The target is the AP complex subunit sigma from Agaricomycetes.

Target sequence: MIHAVLIFNTSGVARLTKFYTPLHQSSQTLVQKIFSLIHSRPAGLCNFLDAPELEAFLGPKDEVGERWQVVYRNYATLYFVFIVDGAESELGILDLIQVLVECLDRAFENVCELDLVFHFDEVHHILAEIIQGGLVLETNVEEIDASGM

Starting minibinder: SSDMDLRSVIAFEEDGRLYVKFIPEPGDVGDFPAEKWDADGNLVVPLSEVRQNPRYRRLMLDFFEEYARRQRAARQ

Co-folded model of the target and the binder:
Amino acid sequence: MIHAVLIFNTSGVARLTKFYTPLHQSSQTLVQKIFSLIHSRPAGLCNFLDAPELEAFLGPKDEVGERWQVVYRNYATLYFVFIVDGAESELGILDLIQVLVECLDRAFENVCELDLVFHFDEVHHILAEIIQGGLVLETNVEEIDASGM
Amino acid sequence: SSDMDLRSVIAFEEDGRLYVKFIPEPGDVGDFPAEKWDADGNLVVPLSEVRQNPRYRRLMLDFFEEYARRQRAARQ
């Protein structure tokens, strides 16, 4: 299951937050925690990590093979971040991030931070075409684009 | 007028509605309707109103023009 989608800039300022699971603490505190975990990582590291720190926000994952994971990509000045559980493939989520970025680029012709704020409703609509209730609905960019008319 | 210096501009969703929060620089606040100010002294405006009202739209555009200029300078 996908539990959250976060977009924030290289200064840790959130541009979009979507939660599919209730939080035990504030979303602002979560965004700052995620930013601190990924911002300082060396460029050569893989774009996913186990994040036991997220138990304070989403509940415990003490069982073997169950863990909170952060999957992310950096595009220009933006981090695209998914918080997932062990039911999701990290590589599948990286592909899903690419789908999301491609849809945004088609909608806004090289998406930037202004577009995420000024067209926030269209960004949410695009995300809702891809993910509903933490489950992937559509990954075909042409179908998502046609629905976003 | 809309001549307020901003520290940040953030979009957010609350109860299925979309808003923009304008966070002013200390000591520099514009003459905007009293009901738009939150308890923290930030200007909160529905996204649809930001798009249709030239004063709020200009406030956002000026912030992001300055923000982009600062980001470009910081990389040098």
């Amino acid at each position: 299951m996908i539990h959250a989608v976060l977009i924030f800039n290289t200064s840790g300022v959130a541009r979009l937050t979507k939660f599919y699971t209730p939080l035990h603490q504030s979303s602002q505190t979560l965004v700052q925690k995620i930013f601190s975990l990924i911002h300082s990582r060396p460029a050569g590291l893989c774009n996913f990590l186990d994040a036991p720190e997220l138990e304070a926000f989403l509940g415990p994952k003490d069982e073997v093979g169950e863990r909170w994971q952060v999957v992310y990509r950096n595009y220009a000045t933006l981090y695209f971040v998914f918080i997932v559980d062990g039911a999701e493939s990290e590589l599948g989520i990286l592909d899903l991030i690419q789908v999301l970025v491609e849809c945004l680029d088609r909608a806004f012709e090289n998406v930037c931070e202004l577009d995420l704020v000024f067209h926030f409703d269209e960004v949410h609509h695009i995300l809702a075409e891809i993910i509903q209730g933490g489950l992937v609905l559509e990954t075909n960019v042409e179908e998502i684009d046609a629905s976003g008319m | 007028s809309s001549d307020m210096d901003l520290r940040s501009v953030i979009a957010f969703e609350e109860d299925g509605r979309l808003y923009v929060k304008f966070i002013p620089e200390p000591g520099d606040v514009g003459d905007f309707p009293a009901e738009k100010w939150d308890a923290d002294g930030n200007l909160v405006v529905p996204l649809s109103e930001v798009r249709q009202n030239p004063r709020y739209r200009r406030l956002m555009l000026d912030f992001f023009e300055e923000y982009a200029r600062r980001q470009r300078a910081a990389r040098q």

Every structure and every change in binding described here is a prediction, not a measurement.

## A11F

Ala11, on the binder's first strand, rests against the target's Val117 and Phe120. What happens if A11F offers these hydrophobic residues an aromatic ring?

The mutant is predicted to bind far worse, and it cannot be placed reliably on the target. Probably the space that holds a methyl group is too tight for a ring. The starting design remains the parent, on which the next edit is made.

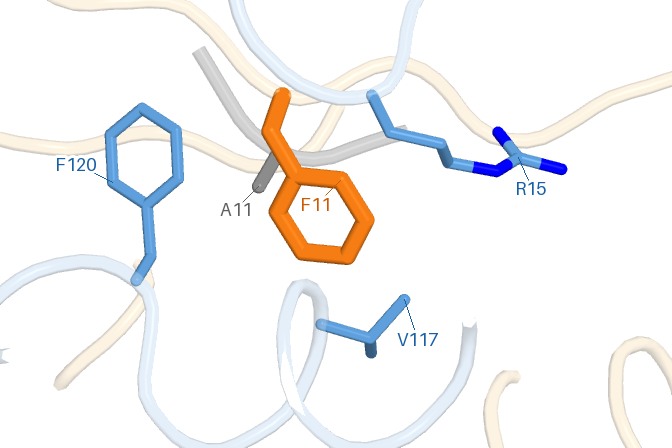
A11F, with the old side chain in gray, the new one in orange, and the target's Arg15, Val117 and Phe120 in blue. These views use one predicted model apiece and draw its polar contacts as dashes; the text counts only contacts that most of the models share.

## A11M

Methionine is hydrophobic too, but slender and flexible. Can A11M take over Ala11's contacts with the target's Val117 and Phe120?

The predicted effect is strongly negative, with no dependable bound structure. Flexibility apparently cannot make up for the added volume, so Ala11 stays.

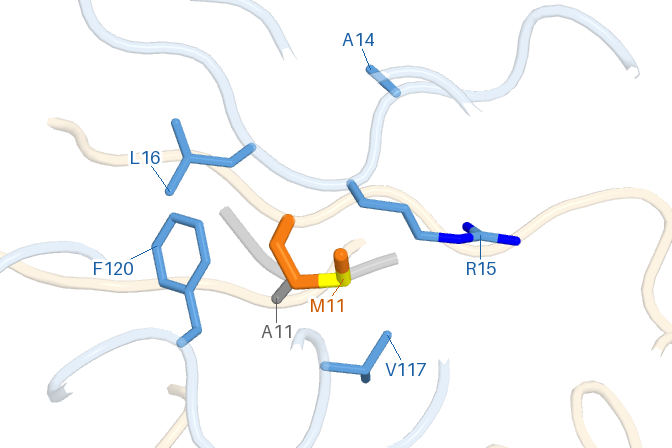
A11M beside the target's Arg15, Val117 and Phe120.

## F64Y

Phe64, on the binder's second helix, lies among the target's Arg15, Glu113, Leu114 and Val117. How much does the hydroxyl added by F64Y matter?

This mutant comes out far behind in the prediction, and its position on the target is uncertain. The hydroxyl may crowd a close fit, or be buried without a hydrogen-bond partner. The parent is unchanged.

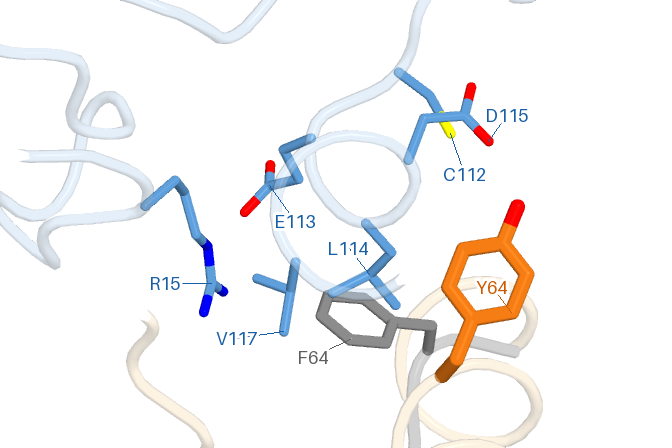
F64Y among the target's Arg15, Glu113, Leu114 and Val117.

## F64M

F64M replaces the same ring with a flexible, nonpolar chain. How does that suit the target's Arg15, Glu113, Leu114 and Val117?

The edit is predicted to be very damaging, and no trustworthy complex emerges. Hydrophobicity alone seems insufficient: the site probably needs the broad, flat shape of Phe64, which is retained.

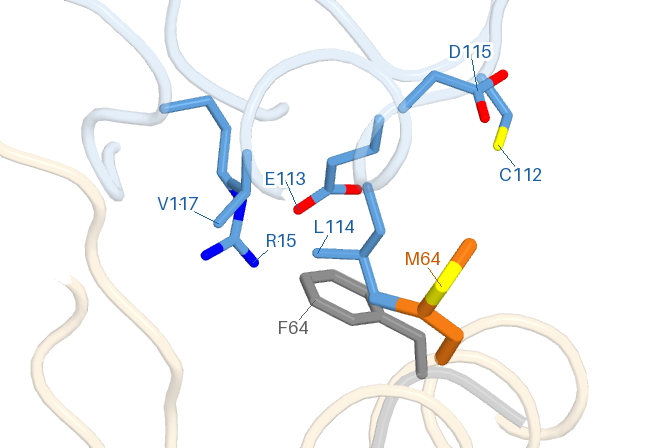
F64M with the target's Arg15, Glu113, Leu114 and Val117.

## R51Q

Arg51, on the binder's first helix, leans on the target's Phe118, hydrogen-bonds to its backbone and forms a salt bridge with the target's Asp121. What follows when R51Q removes the charge?

The modelled interaction gets stronger, and this mutant becomes the parent. Gln51 keeps the packing and the backbone bond at Phe118, and a hydrogen bond to Asp121 replaces the salt bridge. Elsewhere, the binder's Ser8 gains a hydrogen bond to the target's Arg15, and the backbone of its Ala11 bonds to the target's backbone at Arg15 and Thr17. The shorter side chain may reach the same partners while letting the binder settle more closely.

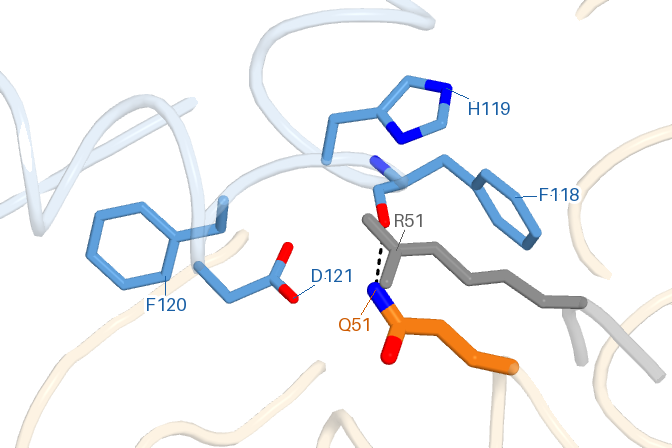
R51Q next to the target's Phe118, His119, Phe120 and Asp121.

## R57M

Arg57, on the binder's second helix, also lies against the target's Phe118. Would that ring prefer the nonpolar neighbour supplied by R57M?

Predicted binding is much worse, with no reliable placement, so Arg57 stays. Arginine's flat, charged end can interact favorably with an aromatic ring, and methionine may be unable to replace that attraction.

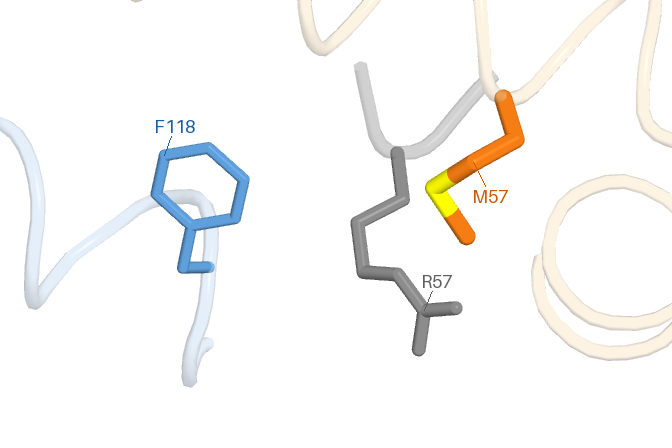
R57M beside the target's Phe118.

## S8D

In the parent, Ser8 on the first strand hydrogen-bonds to the target's Arg15. What does S8D do by putting a negative charge here?

The predicted effect is large and positive. Asp8 forms a salt bridge with Arg15, and the binder's Val50 now meets the target's Phe118. Ala11's backbone bonds are lost, as is a salt bridge between the binder's Glu13 and the target's Lys18. The new charge pair likely outweighs those losses. The parent now carries S8D/R51Q.

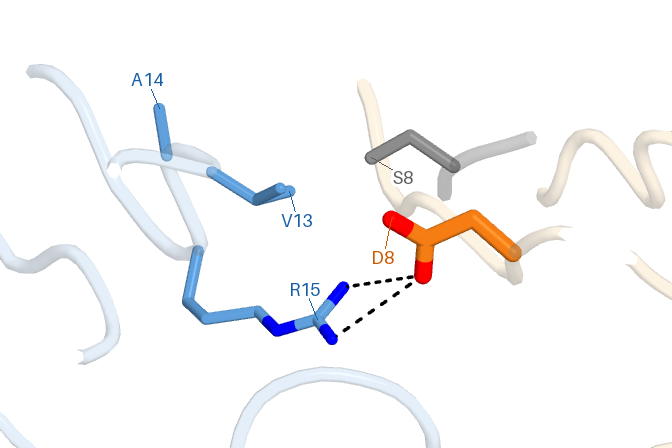
S8D near the target's Val13, Ala14 and Arg15.

## D8W

Asp8 pairs with the target's Arg15, but arginine can also stack on aromatic rings. How does the tryptophan of D8W compare?

It falls far behind in the prediction and gives no credible bound arrangement. Losing the salt bridge while adding so much bulk is the likely cause. Asp8 is kept.

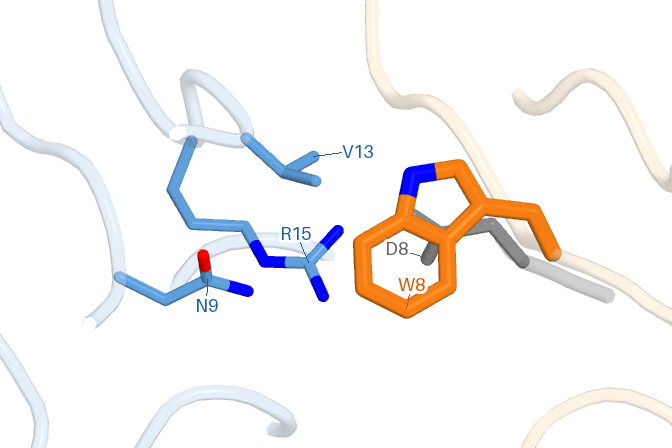
D8W laid onto the parent's pose, with the target's Asn9, Val13 and Arg15.

## Q51N

Gln51 touches the target's Phe118 and hydrogen-bonds to that residue's backbone and to Asp121. Does the same amide serve on the shorter chain of Q51N?

The modelled interaction gets much weaker, and the new contacts cannot be read with confidence. With one methylene fewer, the amide probably falls short of its partners. The parent keeps Gln51.

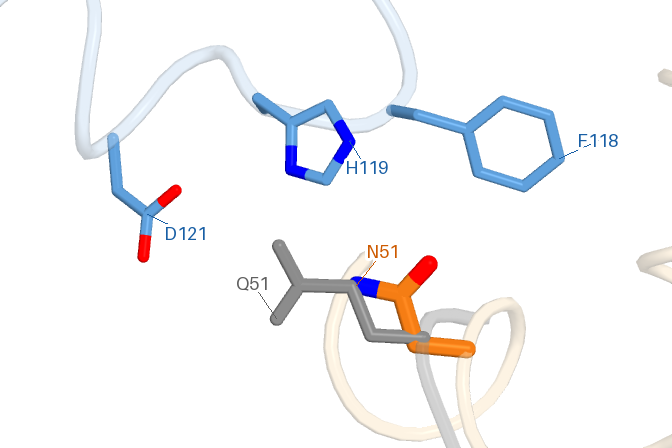
Q51N with the target's Phe118, His119 and Asp121.

## V20K

Val20, on the binder's second strand, only grazes the target's Val117 in the parent. Is there room for the lysine of V20K?

The edit is predicted to be highly damaging, leaving the binding mode unresolved, and it is dropped. So light a contact hardly explains this. Lysine may bring a charge too near the target's hydrophobic surface, or disturb the binder's own packing.

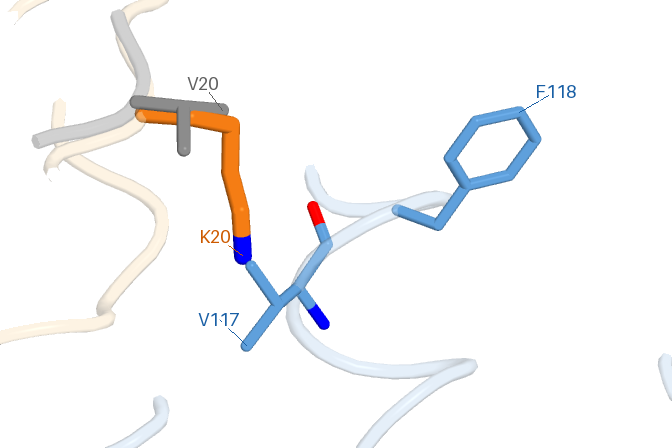
V20K superimposed on the parent's pose, near the target's Val117 and Phe118.

## A11D

Ala11 still sits against the target's Val117 and Phe120. What about A11D, whose side chain is fairly short but charged?

This mutant is predicted to bind far worse and finds no convincing place on the target. Aspartate is still larger than alanine, and burying its charge among nonpolar residues is probably costly. Ala11 remains.

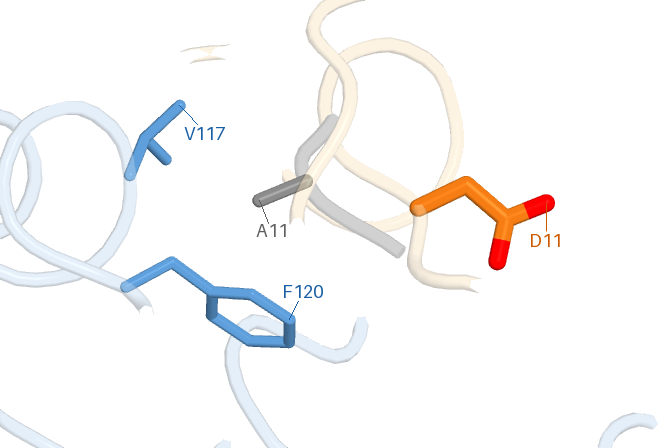
A11D laid onto the parent's pose, beside the target's Val117 and Phe120.

## Y67L

Tyr67, on the binder's second helix, hydrogen-bonds to the target's Asn9 and Glu113 and rests against the latter. Leucine's side chain can make no such bonds, so where does Y67L land?

It comes out ahead in the prediction. Leu67 only brushes the target's Arg15 and Glu113, but the binder's Gln71, a helical turn away, gains a hydrogen bond to Glu113. Removing the ring may let Gln71 take over that role in a more comfortable geometry. The parent becomes S8D/R51Q/Y67L.

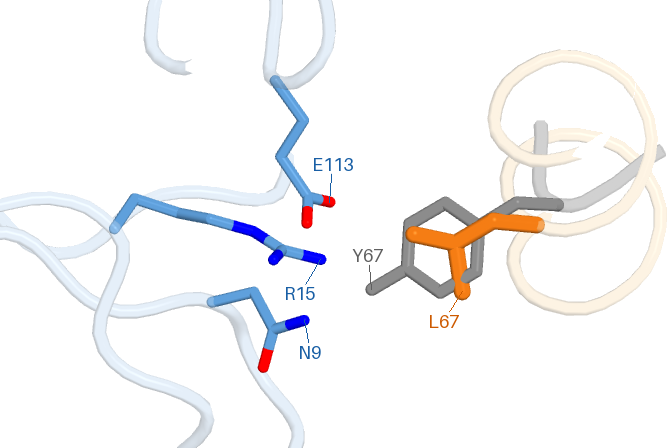
Y67L among the target's Asn9, Arg15 and Glu113.

## F64M alongside Leu67

Phe64 still contacts the target's Arg15, Glu113, Leu114 and Val117, but its neighbour on the helix is now Leu67. Does F64M behave differently in this setting?

Again the predicted effect is strongly negative, with no well-defined complex. The apparent need for phenylalanine's shape holds with either neighbour, and Phe64 stays.

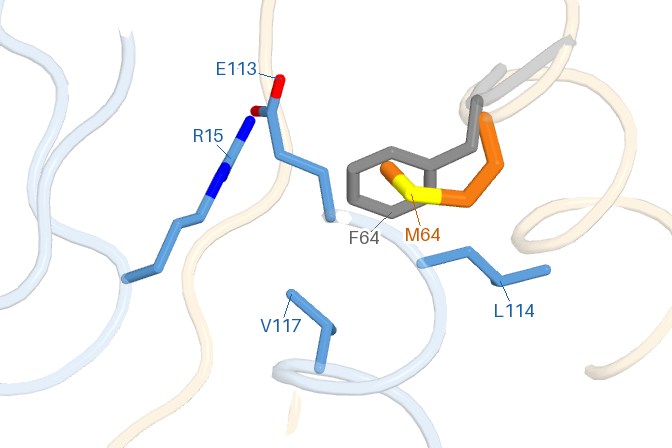
F64M overlaid on the parent's pose, with the target's Arg15, Glu113, Leu114 and Val117.

## A11L

Leucine is a common partner for valine and phenylalanine. How does A11L fare where Ala11 meets the target's Val117 and Phe120?

The modelled interaction becomes far weaker, and the edit is set aside. Leu11 touches the same residues, but the binder's Leu18 loses the target's Asp121, and its Leu47 loses both Phe120 and Asp121. This suggests that extra bulk props the surfaces apart, which would fit phenylalanine, methionine and aspartate as well.

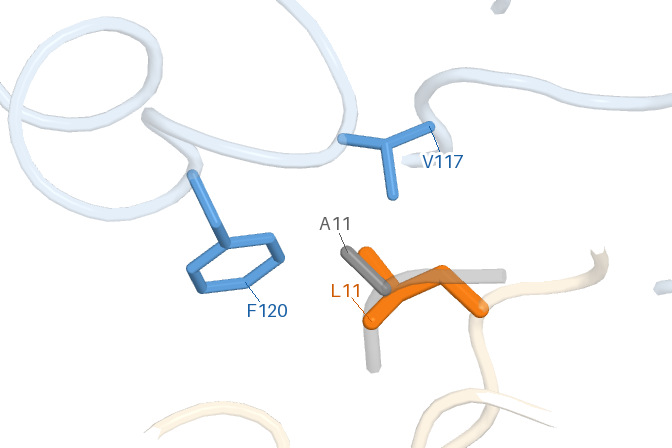
A11L against the target's Val117 and Phe120.

## D40N

Asp40 lies in a binder loop and has no lasting contact with the target. Does neutralizing it with D40N matter?

The edit is predicted to be tolerated, with binding about the same. Asn40 makes no consistent contact either, which probably explains the indifference. The parent keeps Asp40.

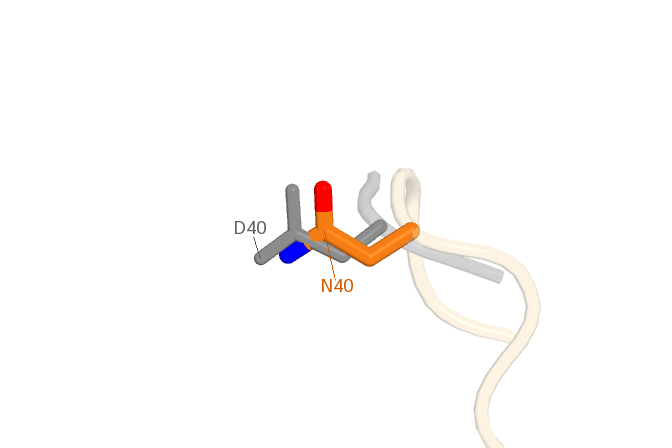
D40N, with no target residue close enough to be drawn.

## R75I

Arg75, near the end of the binder's second helix, skims the target's Ala76. What comes of making it hydrophobic with R75I?

The mutant comes out about level in the prediction and is not carried forward. Ile75 has no persistent partner on the target, so the original light contact likely contributes little.

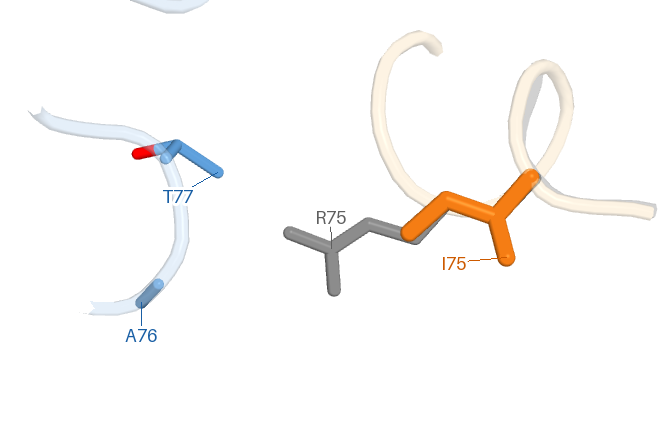
R75I near the target's Ala76 and Thr77.

## Q51Y

Gln51 combines packing against the target's Phe118 with hydrogen bonds to its backbone and to Asp121. Tyrosine can both pack and hydrogen-bond, so how does Q51Y do?

It is predicted to bind much worse. Tyr51 makes the same kinds of contact, but the binder's Leu47 and Val50 part from the target's Phe120 and Phe118, respectively. The rigid ring probably holds its neighbours away. Gln51 stays, apparently a better fit than short asparagine or the larger arginine and tyrosine.

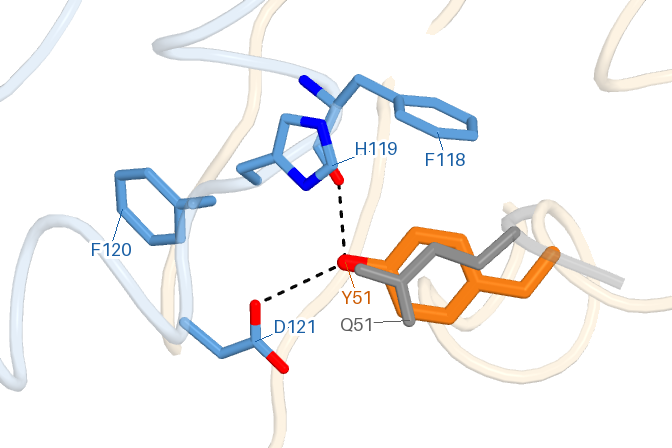
Q51Y beside the target's Phe118, His119, Phe120 and Asp121.

## L18H

Leu18, on the binder's second strand, lies against the target's Phe120 and Asp121. What happens when L18H puts a polar ring there?

The predicted effect is roughly neutral, and the parent retains Leu18. His18 touches the same residues, perhaps because a surface that is part aromatic and part charged suits either side chain.

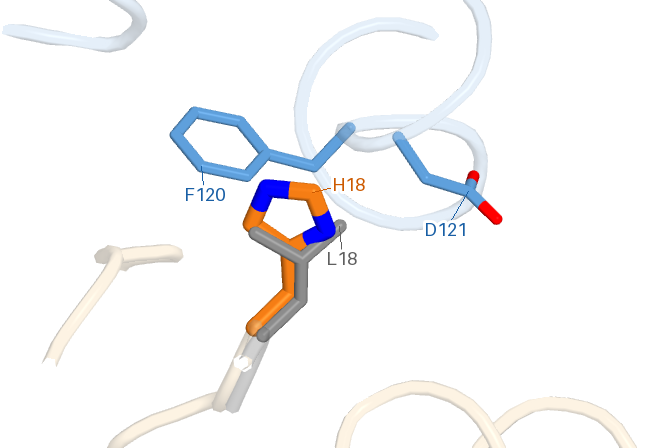
L18H with the target's Phe120 and Asp121.

## A73E

Ala73, on the binder's second helix, makes no sustained contact with the target. Is the charge added by A73E felt across the interface?

Predicted binding hardly changes. Glu73 likewise has no regular partner and presumably faces solvent. The edit is not kept.

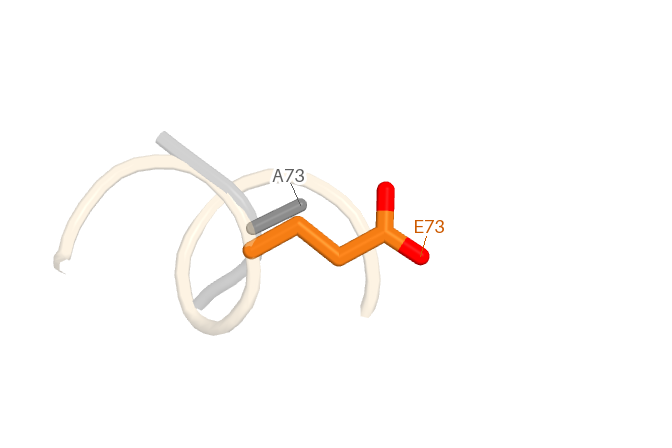
A73E, with no target residue near enough to show.

## The design and its target

The best design overall carries S8D/R51Q/Y67L. It is predicted to bind far better than the starting design, and its interface is modelled with confidence.

Final sequence: SSDMDLRDVIAFEEDGRLYVKFIPEPGDVGDFPAEKWDADGNLVVPLSEVQQNPRYRRLMLDFFEELARRQRAARQ

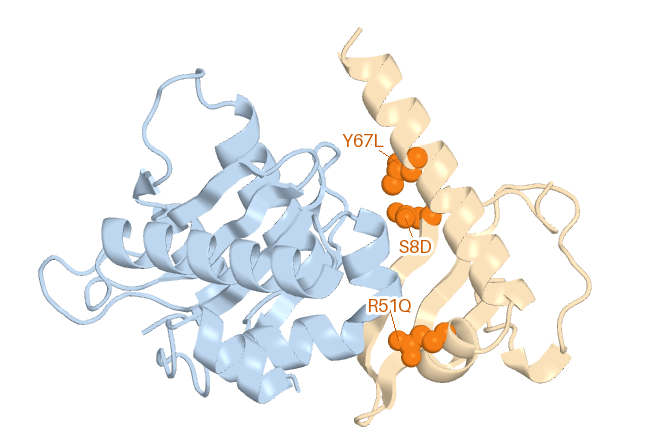
The whole final complex, with the target in pale blue, the binder in pale orange, and the side chains changed by S8D/R51Q/Y67L as orange spheres.

What, then, does this target want from a binder? The predictions favor a close fit over its helical patch of Leu114, Val117, Phe118 and Phe120. On the binder, that means a tiny side chain at Ala11, a nonpolar aromatic ring at Phe64, and arginine rather than methionine at position 57. The binder's Leu18, Leu47, Val50 and Met60 complete the cover, with histidine also tolerated at position 18.

Around that patch, the predictions favor polar partners of the right charge and reach. The target's Arg15 takes a salt bridge from the binder's Asp8 and a backbone hydrogen bond from its Val9. The binder's Gln51 spans the target's Phe118 backbone and Asp121. Leucine is preferred to tyrosine at binder position 67, with nearby Gln71 bonding to the target's Glu113.

The edits at binder positions 40, 73 and 75 make little computed difference. What the predictions advise against is added bulk at position 11, lysine at 20, tryptophan at 8, a shorter amide or a bulky ring at 51, and either adding a hydroxyl to Phe64 or giving up its ring.